User: The target is an ATP-binding protein from Nocardiopsaceae.

Target sequence: MNKPIVQAPTLPRRLCGTSTKSGILLGPELGHVKIARRWATQATRSRPSLAEPVGIAVSELVTNTLRHSASGLPGGTIRVEIERTSRHLELRVTDNGPRPGDKPSFPAVPDPEPLRPSGNGLRLVEALCSYWDWKQHTCGAITVRAVFPW

Starting minibinder: SADEGKGPPPLSLEQAKVKALILVDFFKRSGNVEMFVKALRGAAGRLSPEDREEVYRLLREQGISEEIVERIQ

Predicted structure:
């Protein structure tokens, strides 16, 4: 007598962490961006000067991931992790990899809204980081890593 | 969107000046002097001494106080 139990996890869901690492798992909903930013602010509260920069980075990277990866499709997920090392804070955003199919490219050919030269966005994230990089895992998922001075 | 590979290329003087101007605007809007100093200190460490002096001069032209500029060193 077997009962299959199918339980979909409720997202967003905080991940089990350590003293130096915490995380949150998001779904494909734009409303999850705001929740992730609030989580990141709480995760960095011991260094208030980092809370705003890290929150901005979470918002921009998660939004970019929703727009450009399979994470933005139904059933998609985004893993966001913050880890403190001795001299740096690492933010990692892991997606579900490229969208399936043969879509040509995902150029940011956005509406011609004027780019604001000040304030928010990926340019600001790059300016605030010590550095950033990314890697693709064998399953196809991509992790973007942004490293901030501690 | 980012492609495969490493992040941004190594920091040239021109890229450092652009970064400095973005960070000045961030500082003026946020008041977050600690992050401003840390980000610029990191960038300056990747520059020659001559290029650092150009960036410091740019910061002063933008109204950043000498006290703050010295903290970046």
């Amino acid at each position: 007598m077997n009962k299959p139990i199918v339980q979909a996890p409720t997202l967003p869901r905080r991940l089990c962490g350590t003293s130096t690492k915490s995380g949150i798992l998001l779904g494909p909903e734009l409303g999850h961006v705001k929740i992730a930013r609030r989580w990141a602010t709480q995760a960095t509260r011991s260094r208030p000067s980092l809370a705003e920069p890290v929150g901005i980075a979470v918002s921009e990277l998660v939004t970019n991931t929703l727009r450009h990866s399979a994470s933005g499709l139904p059933g998609g997920t985004i893993r966001v992790e913050i880890e403190r090392t001795s001299r740096h804070l690492e933010l990692r955003v892991t997606d579900n990899g490229p969208r399936p199919g043969d879509k040509p490219s995902f150029p940011a050919v956005p509406d011609p809204e004027p780019l604001r030269p000040s304030g928010n966005g990926l340019r600001l994230v790059e300016a605030l980081c010590s550095y950033w990089d990314w890697k693709q895992h064998t399953c196809g998922a991509i992790t973007v890593r942004a490293v901030f001075p501690w | 969107s980012a492609d495969e590979g490493k992040g941004p290329p190594p920091l040239s003087l021109e890229q450092a000046k652009v970064k400095a101007l973005i960070l000045v605007d961030f500082f003026k809007r946020s008041g977050n002097v600690e992050m401003f100093v840390k980000a610029l200190r990191g960038a300056a460490g990747r520059l020659s001494p001559e290029d650092r002096e150009e960036v410091y001069r740019l910061l002063r032209e933008q109204g950043i106080s000498e006290e703050i500029v010295e903290r970046i060193q």

All structures and binding outcomes here are computed predictions, not measurements.

What does the binder swap E4I do?

Reply: E4 sits in a binder loop and only grazes the target's W134. Predicted binding is unchanged with isoleucine. I4 brushes target E90, R145 and V147 instead, and neither side chain seems engaged enough to matter. The starting design remains the parent sequence, the one each variant is built on and compared with.

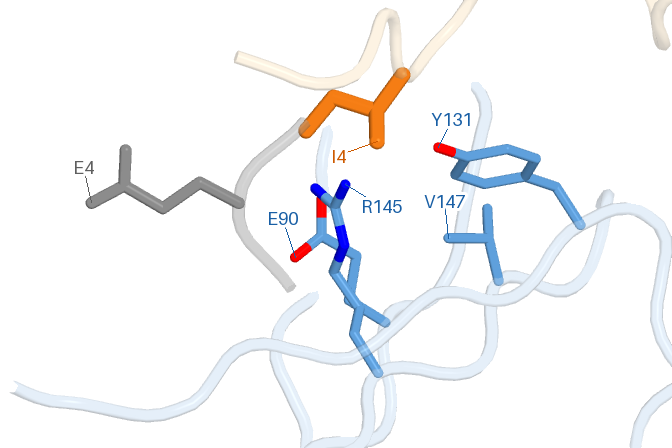
E4I near target E90, Y131, R145 and V147, with the old side chain gray, the new one orange and target residues blue. In every panel, a dashed line is a polar contact in that particular model; the discussion ignores those that don't recur across predictions.

User: What about E34T?

Reply: E34, in the binder's second helix, rests against target S49. The swap is predicted to be harmless but brings no gain, so it is not kept. Threonine still meets S49, which may be enough here, although binder N32 loses its packing there and binder K38 loses its hydrogen bond to the backbone of target W150.

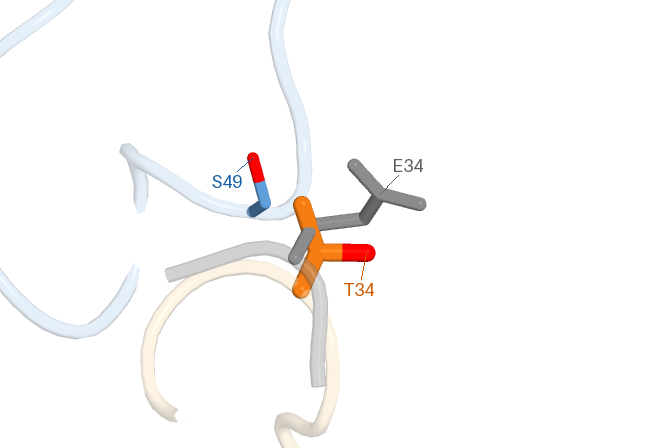
E34T beside target S49.

User: And E4I+F26N?

Reply: E4 grazes target W134, while F26, in the first helix, lies against target L124 and L128. This variant is predicted to bind far worse, and no reliable bound arrangement emerges. Since E4I alone is neutral, the likely cause is F26N, which offers two leucines a small polar amide in place of a hydrophobic ring.

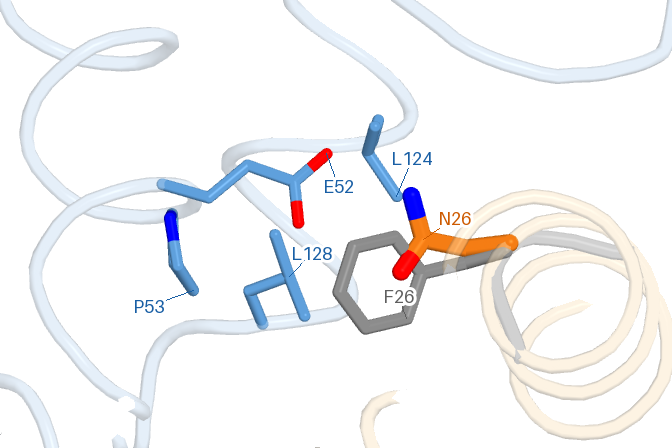
F26N overlaid on the parent's pose, with target E52, P53, L124 and L128.

User: How does L23E fare?

Reply: L23, in the first helix, contacts target A127 and L128. The predicted effect is strongly negative. The binder cannot be placed with confidence, plausibly because burying a carboxylate against these nonpolar side chains is costly.

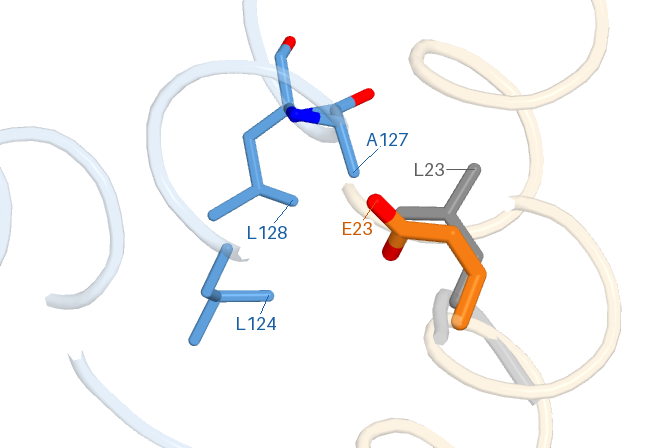
L23E overlaid on the parent's pose, with target L124, A127 and L128.

User: What happens with K19A?

Reply: K19, one helical turn earlier, leans on target A127. Predicted binding is sharply reduced, with no dependable pose to inspect. Alanine lacks both lysine's reach and its charge, and either loss could matter with the target's acidic E126 nearby.

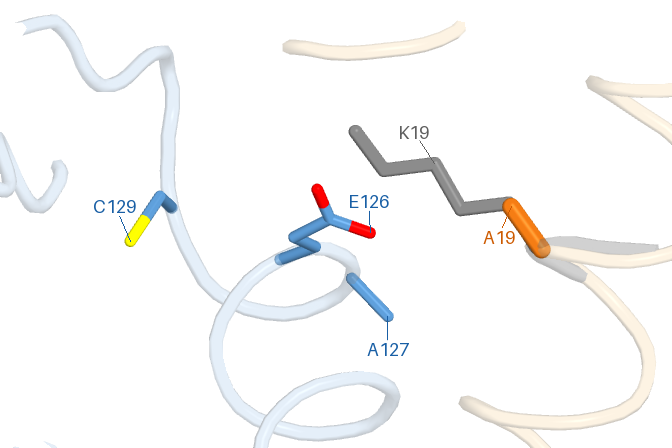
K19A overlaid on the parent's pose, with target E126, A127 and C129.

User: What about M35F?

Reply: M35, in the second helix, sits among target L50, P53, L128 and P149. The variant is predicted to bind far better and becomes the parent sequence. F35 contacts L50, P53 and L128, and the binder shifts. Its F26 gains target E52, P53 and I56, its I22 and F26 leave target L124, and its L23 leaves target A127. A rigid aromatic ring probably fills this hydrophobic patch better than flexible methionine.

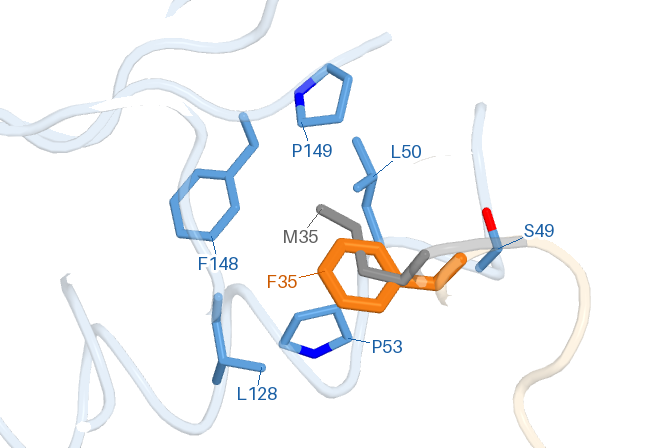
M35F among target S49, L50, P53, L128, F148 and P149.

User: And E34R+F35S?

Reply: E34 touches target S49, and F35 covers target L50, P53 and L128. Together the swaps are predicted to be very harmful, leaving the binder's placement uncertain. Serine would leave the hydrophobic patch largely uncovered, though a contribution from the charge reversal cannot be excluded.

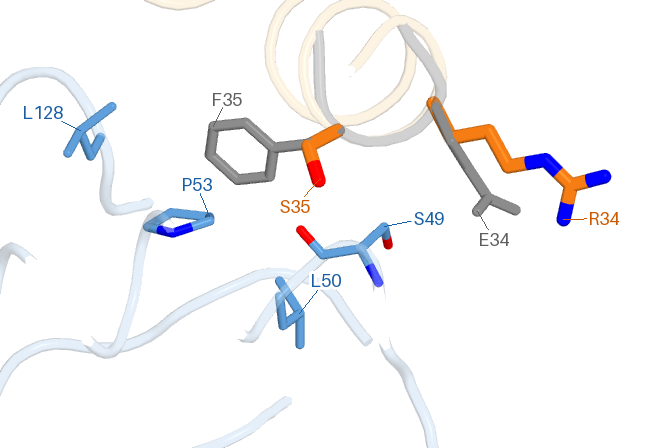
E34R+F35S overlaid on the parent's pose, with target S49, L50, P53 and L128.

User: What does I22F+F26H do?

Reply: In the first helix, I22 meets target R123 and A127, and F26 meets target E52, P53, I56 and L128. Predicted binding is reduced. In a shifted pose, F22 lies on target L124 and A127, while H26 hydrogen-bonds to E52 and keeps L128 but loses P53 and I56. The new bond may not repay the lost packing, or the bulkier F22 may displace the helix.

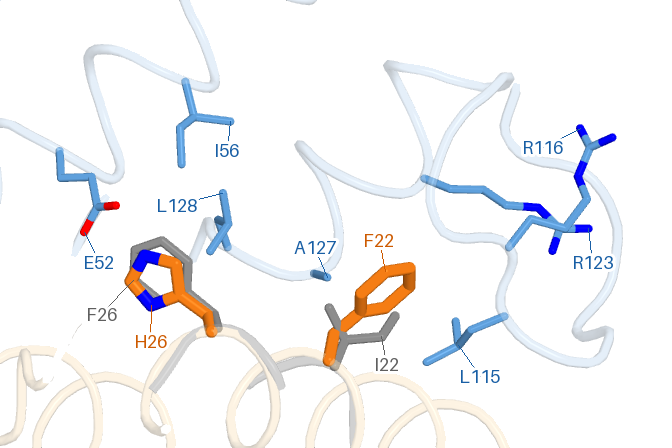
I22F+F26H with target E52, I56, R123, A127 and L128.

User: How about S30D?

Reply: S30, in the first helix, makes only faint contact with target E52. Aspartate here is predicted to bind much worse. D30 presses against E52 and the binder moves, suggesting repulsion between the two negative charges.

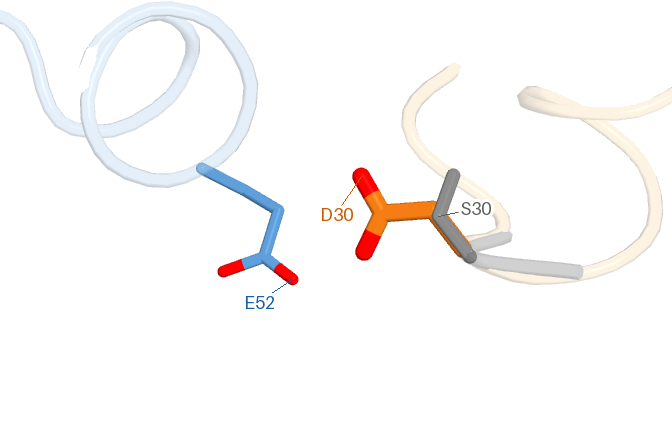
S30D beside target E52.

User: And R46S?

Reply: R46, in the second helix, hydrogen-bonds to the backbone of target S130. The predicted effect is neutral, and the parent sequence keeps arginine. S46 has no lasting target contact, the pose shifts, and binder K19 loses a hydrogen bond to the backbone of target A127. These bonds may add little net stability, as is common where water can compete.

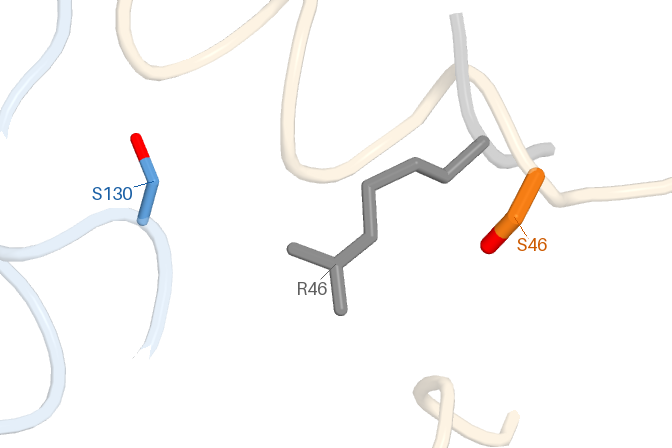
R46S near target S130.

User: What does P8L do?

Reply: P8, in the binder's N-terminal loop, just brushes target Y131 in the current parent. The swap is predicted to be helpful and is carried forward. L8 settles against target S130 and Y131, probably because its longer nonpolar side chain reaches surface that proline cannot.

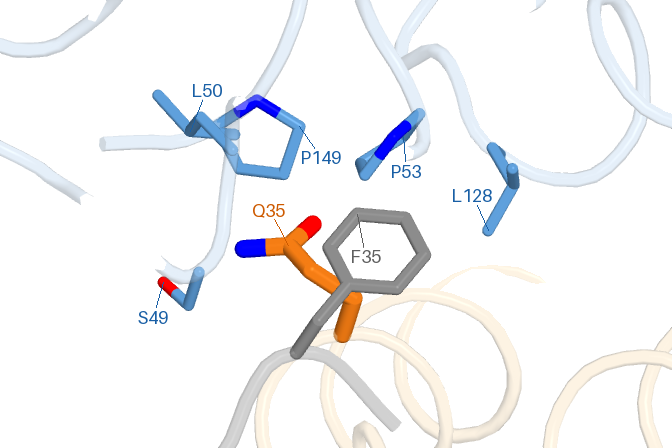
P8L beside target S130 and Y131.

User: What about L8M+V18W?

Reply: L8 contacts target S130 and Y131, and V18, in the first helix, grazes target R123. This pair is predicted to bind worse. The pose shifts, M8 adds target E126 and W132, and W18 lies on target R123 and A127. Binder D3 and E4 also reach target W134 and K135, while binder I22 loses R123. The mostly broader contacts do not explain the result.

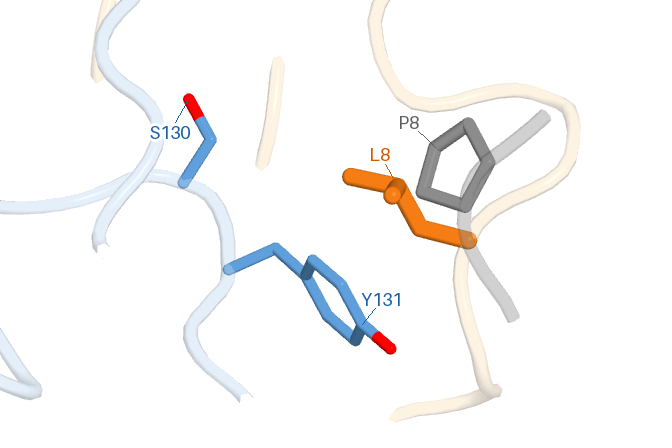
P8L, which supplies the leucine replaced here, beside target S130 and Y131.



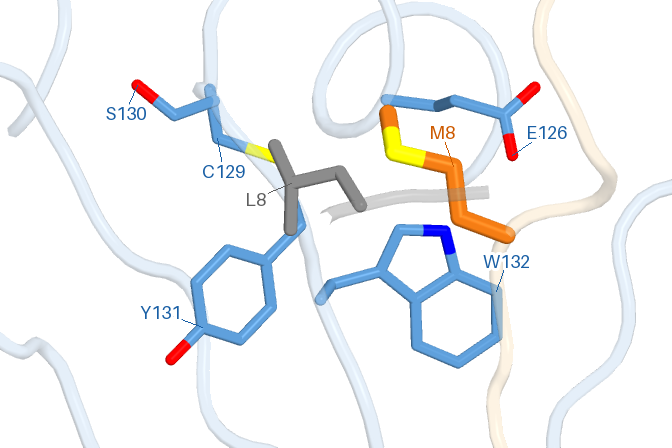
L8M with target E126, C129, S130, Y131 and W132.

User: And L8W+V18H?

Reply: Again L8 starts on target S130 and Y131, with V18 at the edge of target R123. Predicted binding is improved, and both swaps enter the parent sequence. W8 lies across the target's strand residues H88, Y131 and V147, H18 still only grazes R123, and binder F35 gains target P149. The broad indole ring plausibly suits that strand surface, but its effect is not separated from that of V18H.

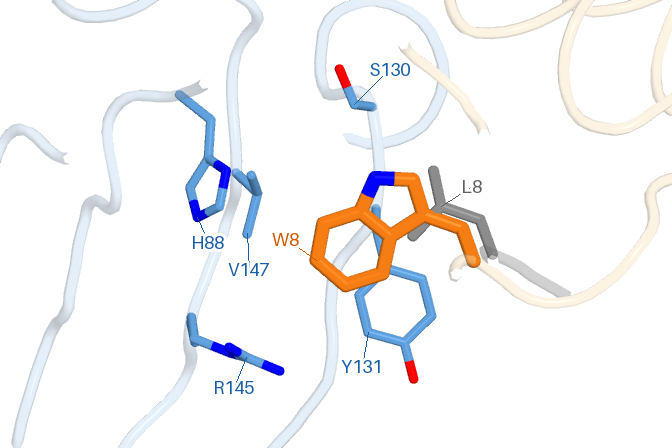
L8W with target H88, S130, Y131, R145 and V147.

User: How does F26Y+F35Q fare?

Reply: F26 contacts target E52, P53, I56 and L128, and F35 contacts target L50, P53, L128 and P149. The predicted effect is strongly negative. Y26 hydrogen-bonds to E52 and trades P53 and I56 for target L124, while Q35 retains only P53. Lost hydrophobic packing is the likely reason, though tyrosine's own effect is unknown.

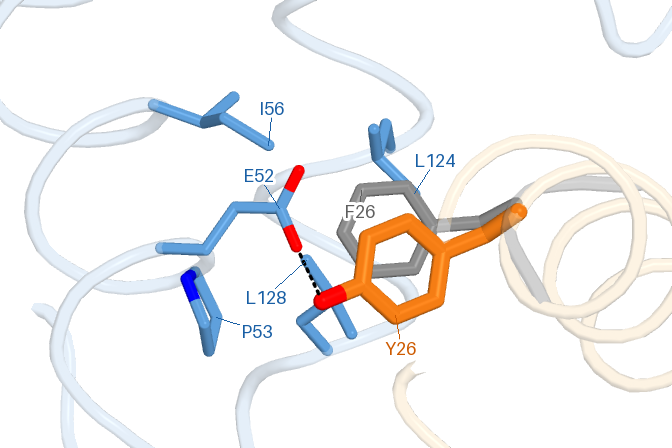
F26Y with target E52, P53, I56, L124 and L128.

User: What does F35Q do alone, on the earlier parent carrying only M35F?

Reply: There F35 covers target L50, P53 and L128. Predicted binding is greatly reduced. Q35 merely skims target S49, L50, P53 and P149, and contacts along the first helix rearrange, with binder K19 exchanging its backbone hydrogen bonds for a salt bridge to target E126. A polar amide appears to suit the hydrophobic patch poorly.

User: Back on the current parent, what about W8P+E34D?

Reply: W8 spans target H88, Y131 and V147, and E34 rests on target S49. The variant is predicted to bind far worse. The binder shifts, P8 keeps only Y131, neighboring P9 loses Y131, and the shorter D34 hardly reaches S49. Losing the large ring is a plausible cause, although E34D may share in it.

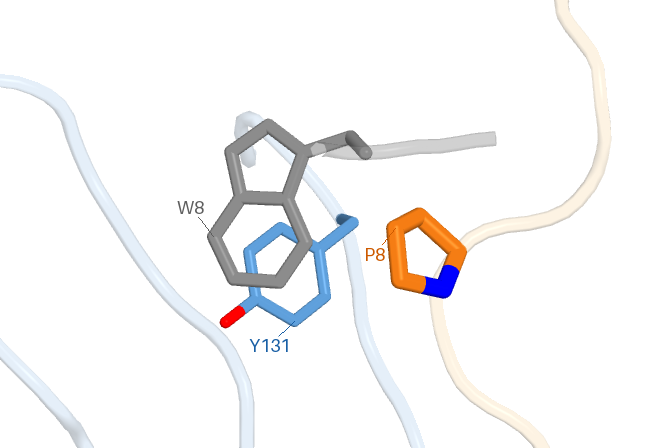
W8P beside target Y131.

User: And L23I+K38E?

Reply: L23 touches target L128. K38, in the second helix, lies along target P149 and W150 and hydrogen-bonds to the W150 backbone, close to the target's positive R47. The combination is predicted to be very harmful. I23 only grazes target A127 and E38 keeps just P149, although binder H18 gains a hydrogen bond to target R123. Both swapped positions lose contacts, so either could be responsible.

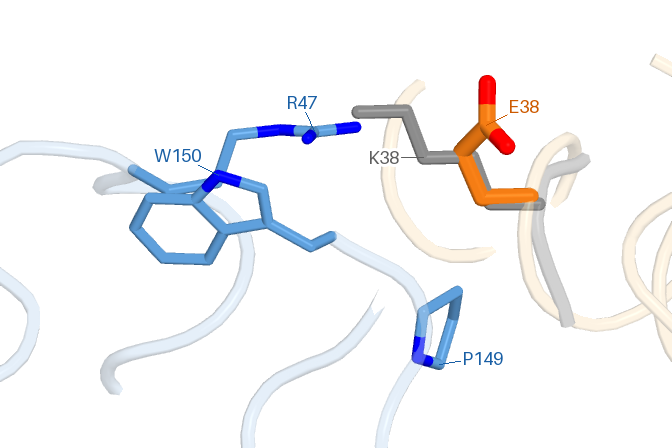
K38E with target R47, P149 and W150.

User: What does N32H do?

Reply: N32, in the loop between the helices, nestles against target S49 and hydrogen-bonds to its backbone. Predicted binding is reduced. H32 bonds to target E52 instead, and binder H18 settles onto target R123. The compact asparagine seems better shaped to hold this loop against S49.

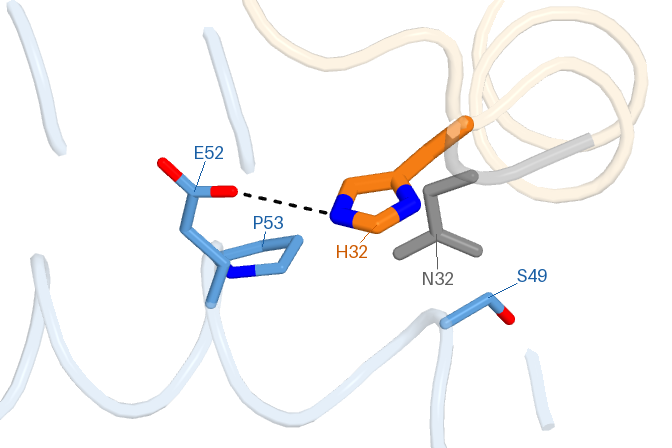
N32H with target S49, E52 and P53.

User: How about K38V?

Reply: K38 contacts target P149 and W150, with its hydrogen bond to the W150 backbone. The predicted effect is negative. V38 touches only P149. Like glutamate, valine removes a positive charge near target R47 but gives up W150, which suggests that lysine's reach and hydrogen bond outweigh any repulsion.

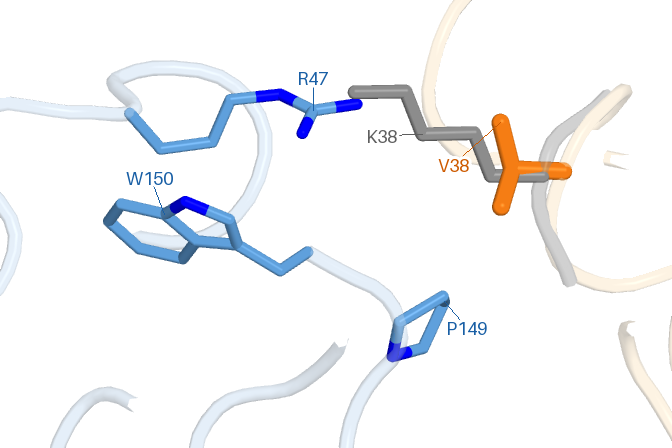
K38V with target R47, P149 and W150.

User: Which design comes out best overall?

Reply: It carries P8W+V18H+M35F relative to the start. It is predicted to bind far better than the starting design, with a confidently modeled interface.

Final sequence: SADEGKGWPPLSLEQAKHKALILVDFFKRSGNVEFFVKALRGAAGRLSPEDREEVYRLLREQGISEEIVERIQ

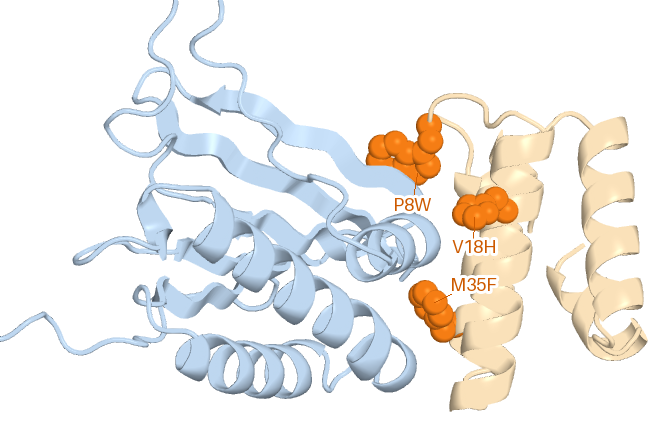
The whole final complex, with the target pale blue, the binder pale orange and side chains that differ from the start as orange spheres.

User: What does this target want from a binder?

Reply: The predictions favor a hydrophobic center, with phenylalanine at binder positions 35 and 26 covering target L50, P53, I56, L128 and P149. Binder L23 and I22 extend that packing over target L128 and A127. At binder position 8 they favor a large hydrophobic side chain on the target strands around Y131: leucine helps, and tryptophan paired with H18 does better still.

Around this center, they favor side chains that reach the target's backbone: binder K19 to A127 and C129, binder N32 to S49, and binder K38 to W150. Binder positions 4, 34 and 46 look more tolerant, accepting isoleucine, threonine and serine respectively.

They disfavor polar replacements at binder positions 23, 26 and 35, shorter side chains at 19 and 38, and a negative charge at 30 beside target E52. Extra contacts alone do not ensure better predicted binding, especially when a new hydrogen bond comes at the cost of hydrophobic packing.